Mutating a nanobody against an HPt domain-containing protein

A methionine in a short loop between helices was the landmark of this site on the target, an HPt domain-containing protein from Eubacteriales. The binder was a 122-residue nanobody. All structures and binding outcomes here were predicted by computation, and none came from an assay.

Target sequence: MNQEIKEELSAAGVNMKEALERLMNNEMLLERLLIKFKADKNFEGLEKALGEQKYEEAFHCAHTLKGVAGNLGMEKLMEADIVVVEKLRSQNYDGIETDMEAVRNAYTSVMDVIQKIG

Starting nanobody: EVQLVESGGGLVQPGGSLTLSCAASGFIKGKVDQAWYRQAPGKKRELVAGINKNGRSSYADSVKGRFTISRDNAKNSVYLQMNSLRAEDTAVYYCAALKIEFEFSIGIYFYWGQGTLVTVSS

A model of the two together, with the target as the first chain:
């Protein structure tokens, strides 16, 4: 993974130092995990479930996305997603559409960079 | 239960060669990434070489061209061929295996061996 891609990941909200340290500084491993993240279904599932008002399914998708983002150092995505997770947990949906815009923006930003890796 | 056992460490002169072996016992679900790390006294543990589940390898800049990682899946073993050894290669070398589960969250599990000492001395 070249330096330009690493800089773009940081600009998209990835804490590169923490992500690498969590993986024992194995860049090849981080690259493979990011490529595998291309197959993520949780964001798409979250959007669909919210649109259908299936809040238990939405919570599962959001909670899983939070865990995956956290393990990959995707700080911006994780922080945006936490807001949605807590609203779903509390069954208080006020403003959740706005919060989902933050999740979508963070997700799209990191996914655009990840597409360039492989 | 997975166990990793390193062997092949020892004392060698500068310019010499050693082959480290890492035998894995037990079964790990799915294919795994494996790597060699080393830790010199007073230093942090550093990555030396990695080999992913698809057979692609990578090396720290300090060892490129001198060290070669390989894997024998039939023997459940990973090897590190170390050539042109230098004093700065003196360290305890650790074998690591990494299991990744991509179900409801990324599960990232490191399995470590006990280490084998390599001393490069005149």
């Amino acid at each position: 993974m070249n330096q330009e891609i690493k800089e773009e990941l940081s600009a998209a909200g990835v804490n590169m130092k923490e992500a690498l340290e969590r993986l024992m500084n194995n860049e090849m491993l981080l690259e493979r995990l990011l490529i595998k993240f291309k197959a993520d279904k949780n964001f798409e599932g979250l959007e669909k479930a919210l649109g259908e008002q299936k809040y238990e399914e939405a919570f599962h998708c959001a909670h899983t996305l939070k865990g995956v983002a956290g393990n990959l150092g995707m700080e911006k995505l994780m922080e945006a997603d936490i807001v949605v997770v807590e609203k779903l947990r509390s069954q208080n949906y006020d403003g959740i559409e706005t919060d989902m815009e933050a999740v979508r923006n963070a997700y799209t930003s990191v996914m655009d960079v990840i597409q360039k890796i492989g | 239960e997975v166990q990793l056992v390193e062997s092949g460490g020892g004392l060698v002169q500068p310019g010499g060669s050693l082959t480290l072996s890492c035998a894995a016992s037990g079964f790990i679900k799915g294919k795994v990434d494996q790597a060699w790390y080393r830790q010199a006294p007073g230093k942090k543990r550093e990555l030396v070489a990695g080999i992913n589940k698809n057979g692609r390898s990578s090396y720290a800049d300090s060892v490129k061209g001198r060290f070669t990682i390989s894997r024998d899946n039939a023997k459940n073993s990973v090897y590190l061929q170390m050539n042109s050894l230098r004093a700065e290669d003196t360290a305890v070398y650790y074998c690591a295996a990494l299991k990744i589960e991509f179900e409801f969250s990324i599960g990232i599990y490191f399995y470590w061996g006990q280490g084998t000492l390599v001393t490069v001395s005149s």

Numbering runs sequentially along each chain and follows no antibody scheme. Initially, binder Tyr37, Phe110 and Trp112 surrounded that methionine, target Met24. CDR2 lay against target Met28, while CDR3 reached across a largely hydrophobic helical surface. Each mutant was built on the best design so far, the incumbent, and compared with it.

The binder bearing D33P, F102T and I108L was predicted to stick better than the starting design, and became the incumbent. In CDR1, Pro33 gave up a salt bridge to target Arg32. In CDR3, Thr102 kept contact with target Lys36, while Leu108 reached target Arg22 and Asn71 as well as Leu23. The pose shifted, bringing binder Ala35 and Leu47 against target Met24 in place of Tyr37. Leucine's different branching may have fitted better, but no mutation could be credited alone.

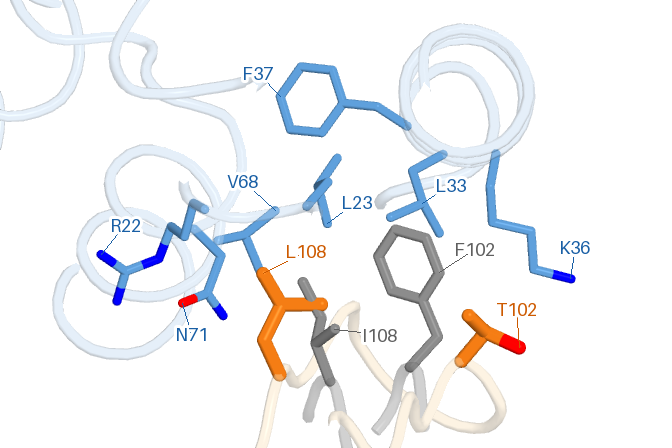
I108L and F102T near target Arg22, Leu23, Lys36 and Asn71, with old side chains gray, new ones orange and target residues blue. Throughout, dashed lines are the polar contacts of just the one model drawn; a bond that most other predictions lack is treated as absent in the text.

For predicted binding, G50Y, N52L and L108S were highly detrimental. CDR2 residues 50 and 52 had only grazed the target loop, whereas Leu108 had nestled against target Arg22, Leu23 and Asn71. No reliable pose emerged, so the loss of hydrophobic packing with serine was only a possible cause.

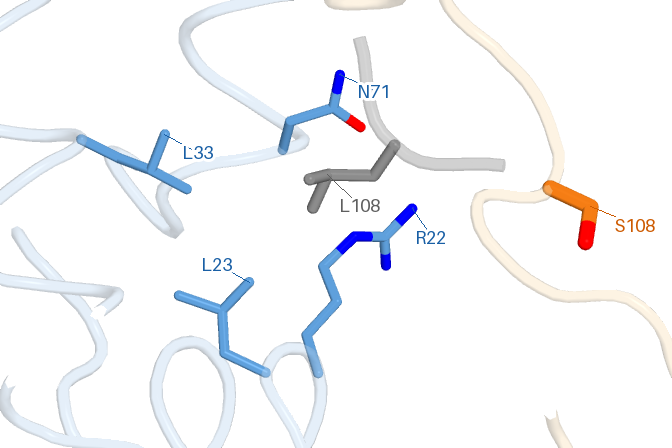
L108S laid onto the earlier pose, near target Arg22, Leu23 and Asn71.

Against the incumbent, N52G, N54D and F110Y were predicted to make a far better binder, and all were carried forward. In CDR2, Gly52 and Asp54 merely brushed target Asn26 and Met28, respectively. In CDR3, Tyr110 preserved phenylalanine's packing against target Arg22 and added a hydrogen bond to its backbone, although binder Tyr37 lost one to target Glu21. The new hydroxyl was a plausible, unproven source of the gain.

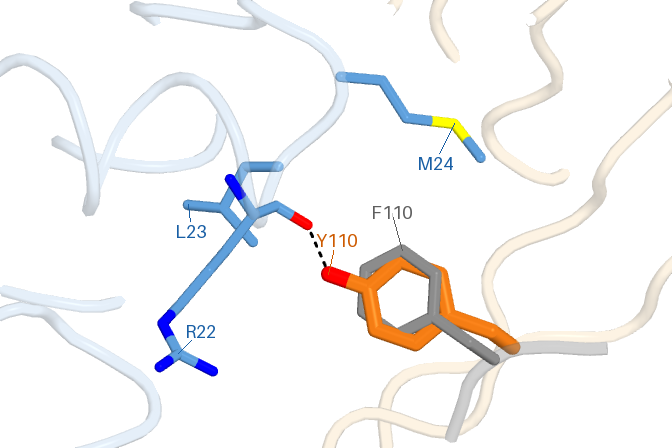
F110Y beside target Arg22, Leu23 and Met24.

Within CDR2, G50Y and G52I sharply decreased predicted affinity. Tyr50 gained contact with target Asn26, while Ile52 only skimmed target Asn26 and Met28. The contacts did not explain the loss, though the glycines may have allowed a backbone shape that bulky residues disfavored.

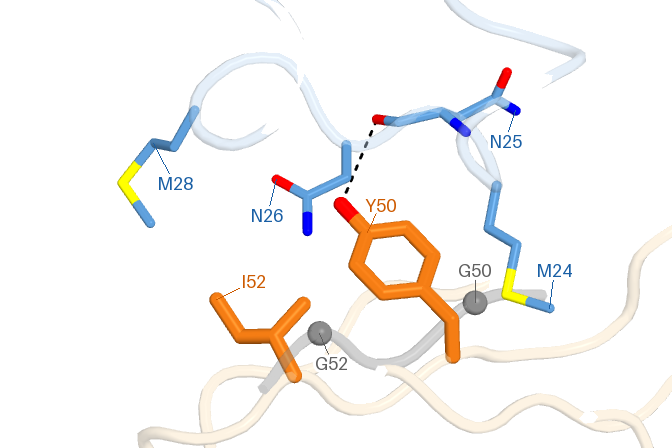
G50Y and G52I near target Met24, Asn26 and Met28.

The S58N and S105G mutant outperformed the incumbent in modelled binding and replaced it. In CDR2, Asn58 gave up serine's hydrogen bond to the backbone of target Met24. In CDR3, Gly105 stayed marginally in touch with target Thr64 and Val68, while Ile106 lost contact with target Phe37. Nothing in these contacts accounted for the improvement.

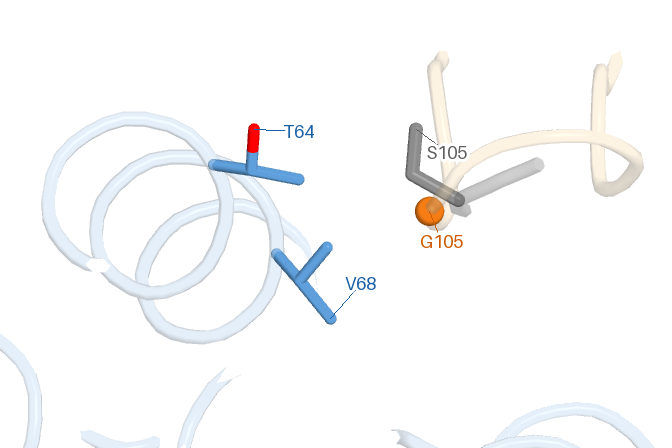
S105G near target Thr64 and Val68.

D54L with L98G was a large predicted regression, with no dependable pose. Binder Asp54 had been peripheral, but Leu98 in CDR3 had rested on target Leu23 and Met24. Glycine has no side chain to cover that surface, which may have been the greater cost.

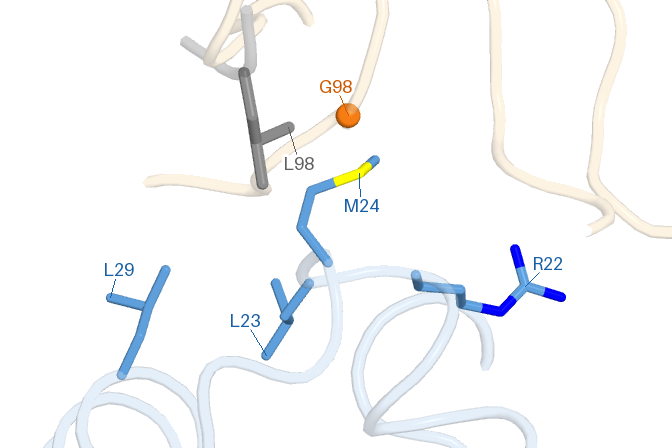
L98G near target Leu23, Met24 and Leu29.

The binder bearing K53R and E103D was expected to stick about as well as the incumbent, which stayed. Both mutations preserved charge, and neither position, in CDR2 or CDR3, consistently touched the target before or after.

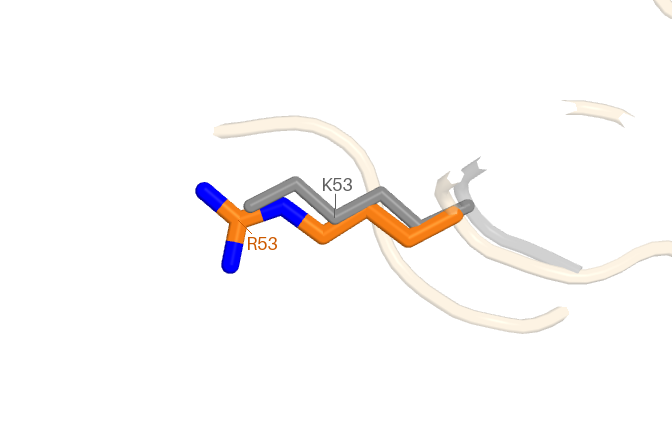
K53R, with no target residue close enough to draw.

For computed binding, A96W, T102Q and G107L in CDR3 were strongly detrimental. Trp96 pressed more fully on target Met24, Gln102 added a hydrogen bond to target Lys36, and Leu107 made only glancing contact. However, binder Leu98 lost target Leu23 and Met24, and binder Ile100 lost target Leu29. The new contacts apparently failed to repay the displaced packing.

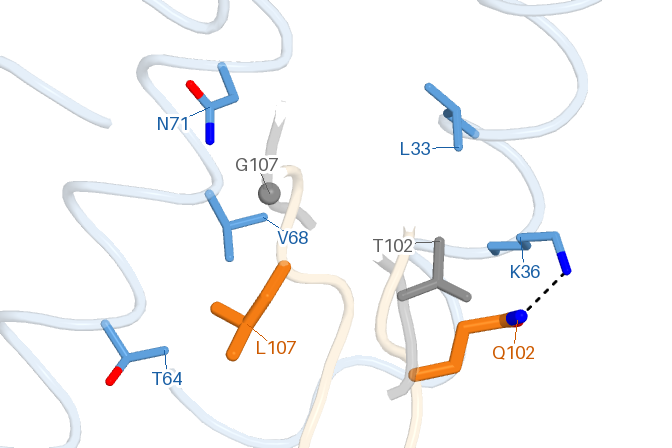
T102Q and G107L near target Lys36, Thr64 and Val68.

A97Y, L98I and I106F, also in CDR3, were predicted to leave a far poorer binder. Tyr97 found no lasting partner, and Ile98 kept target Met24 but lost Leu23. Phe106 retained target Leu33, Val68 and Leu72 and added Lys36, but lost the backbone hydrogen bond to target Asn71. Shape therefore seemed to matter even when side chains stayed hydrophobic.

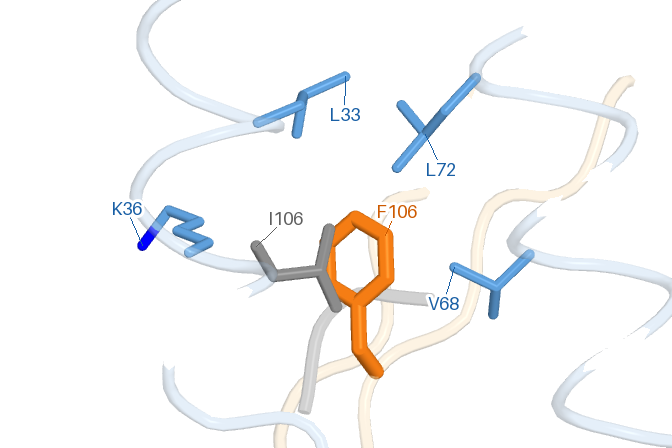
I106F near target Leu33, Lys36, Val68 and Leu72, with the old binder laid onto the new pose.

Together, R56P, L108R and Y110L greatly decreased expected affinity and left the pose uncertain. They removed binder Arg56's side chain from target Met28, put a charge where Leu108 had met target Leu23, and took away the tyrosine bonded to target Arg22. Any of these could have hurt.

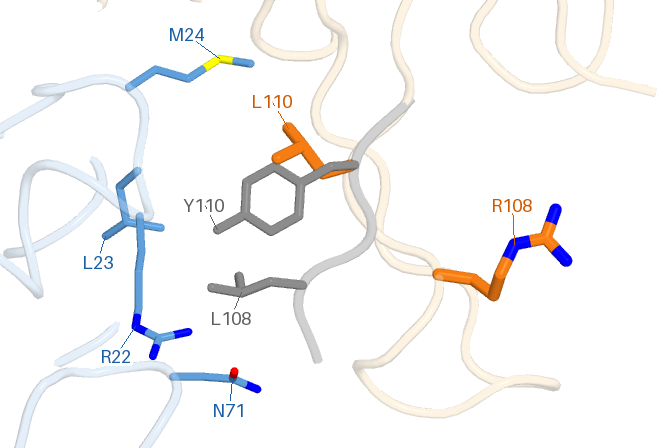
L108R and Y110L laid onto the earlier pose, near target Arg22, Leu23 and Asn71.

The S57T, K99R and I100V mutant roughly paralleled the incumbent in predicted binding and was not kept. Binder positions 57 and 99 still made no sustained contact. The shorter Val100 kept target Leu33 but lost Leu29, while binder Asn58 gained packing against target Asn25. A small trim at position 100 thus appeared tolerable.

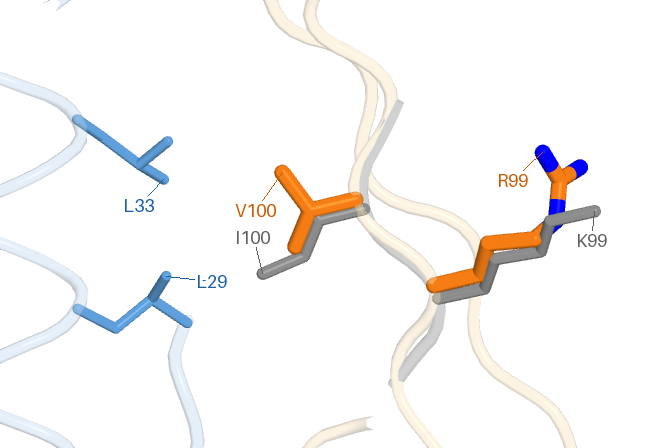
I100V and K99R, shown with target Leu29 and Leu33.

Q34K with L108F marked a steep regression in modelled binding. In CDR1, Lys34 grazed target Met24 as glutamine had. Phe108 kept target Leu23 and Asn71 and added Arg22 and Leu33, so lost contacts were no explanation. The ring may have crowded the site, or the new charge may have been poorly accommodated.

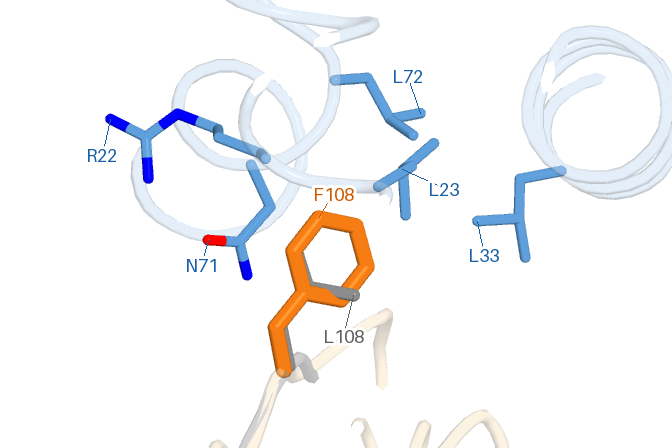
L108F among target Arg22, Leu23, Leu33 and Asn71.

The binder bearing D54I, I100V and Y110A was predicted to stick far worse. Ile54 lost a faint contact with target Met28, Val100 again lost target Leu29, and Ala110 lost both packing and hydrogen bonding to target Arg22. Since I100V had been tolerated in another combination, the missing tyrosine was the likeliest cause.

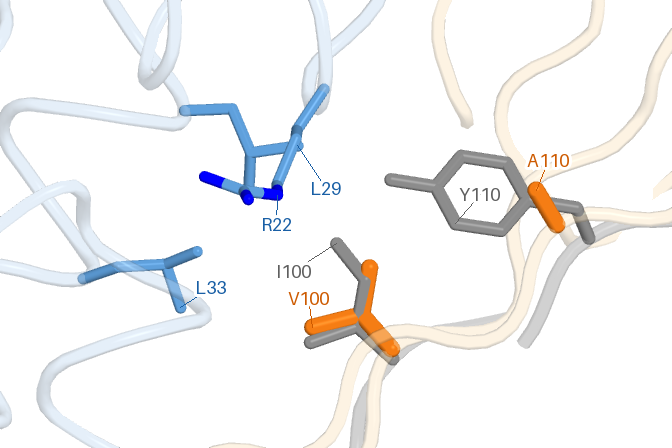
I100V and Y110A near target Arg22, Leu29 and Leu33.

For predicted binding, R56Y, A97M and L108T were severely detrimental, and no trustworthy pose was found. Binder Arg56 had leaned on target Met28, and Ala97 had hardly reached target Met24. Threonine, shorter and more polar than Leu108, may have covered target Leu23 poorly.

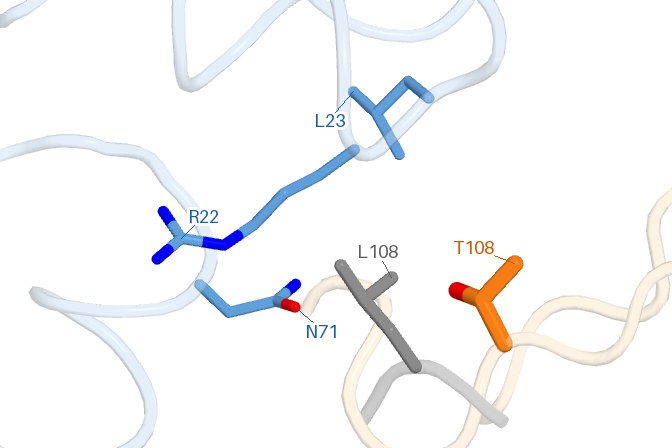
L108T near target Arg22, Leu23 and Asn71.

N58M and T102W were predicted to make a much poorer binder. Asn58 had sat at the edge of the target loop, and Thr102 against target Lys36. With the pose unresolved, the cause remained unclear. Tryptophan may have been too large, although the starting pose had accommodated phenylalanine there.

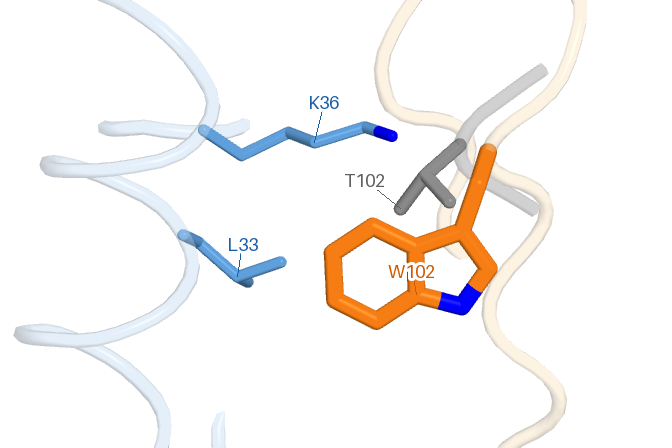
T102W near target Leu33 and Lys36.

D54L, L108E and Y110D drastically decreased computed affinity and gave no credible pose. Binder position 54 had made little contact, but the acids replaced CDR3 residues covering target Arg22, Leu23 and Asn71. Burying a carboxylate is costly, and the nearby arginine apparently did not compensate.

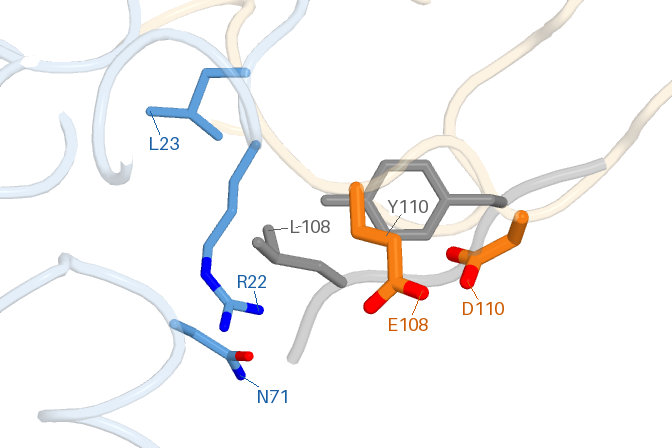
L108E and Y110D laid onto the earlier pose, near target Arg22, Leu23 and Asn71.

The N58S, L108E and Y110R mutant fell far short of the incumbent in predicted binding, again without a settled pose. Ser58 restored the original CDR2 residue. In the earlier pose, Glu108 would have faced the nonpolar target Leu23, and Arg110 might have been repelled by target Arg22.

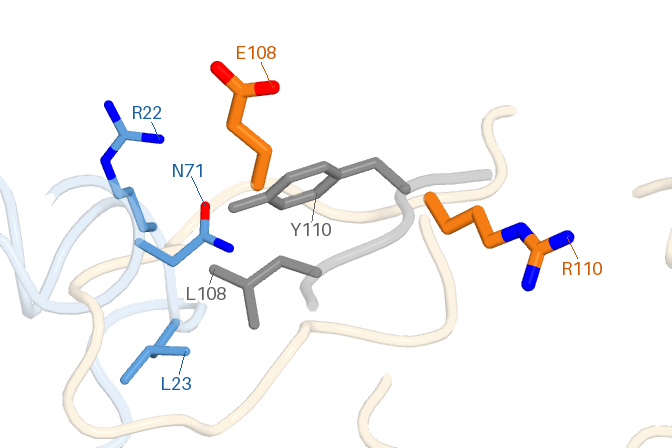
Y110R and L108E laid onto the earlier pose, near target Arg22, Leu23 and Asn71.

The best design overall carried D33P, N52G, N54D, S58N, F102T, S105G, I108L and F110Y. It was predicted to bind far better than the start, with a confidently modelled interface.

Final nanobody: EVQLVESGGGLVQPGGSLTLSCAASGFIKGKVPQAWYRQAPGKKRELVAGIGKDGRSNYADSVKGRFTISRDNAKNSVYLQMNSLRAEDTAVYYCAALKIETEFGIGLYYYWGQGTLVTVSS

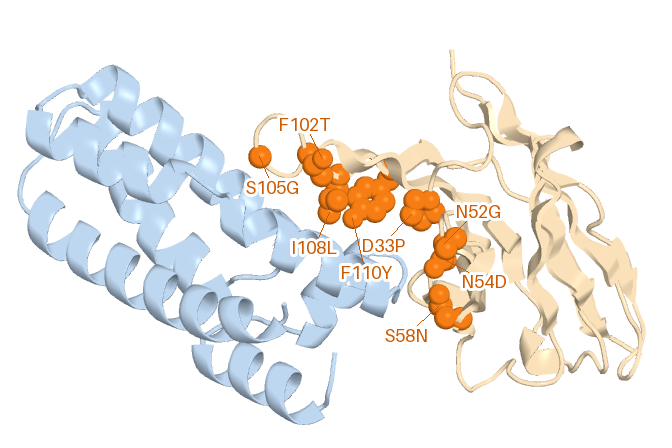
The final complex, with the target pale blue, the binder pale orange and side chains that differ from the start as orange spheres.

The predictions favored a binder that covered this site with medium-sized aliphatic side chains from CDR3: Leu98 on target Leu23 and Met24, Ile100 on target Leu29 and Leu33, Ile106 on target Leu33, Val68 and Leu72, and Leu108 on target Leu23 and Asn71. Hydrogen bonds joined the Ile106 backbone to target Asn71, and the aromatic Tyr110 to the backbone of target Arg22. Around this core, binder Ala35 and Leu47 met target Met24, Arg56 met target Met28, and a compact Thr102 met target Lys36.

Because mutations always came in groups, preferences at single positions remained inferences. The predictions tolerated conservative swaps away from the interface and valine at binder position 100. They disfavored mutants with polar, charged or aromatic residues at 108, bulk at 50 and 52, or replacements for Leu98 or Tyr110. Overall, they favored preserving the fitted hydrophobic core over adding contacts with larger side chains.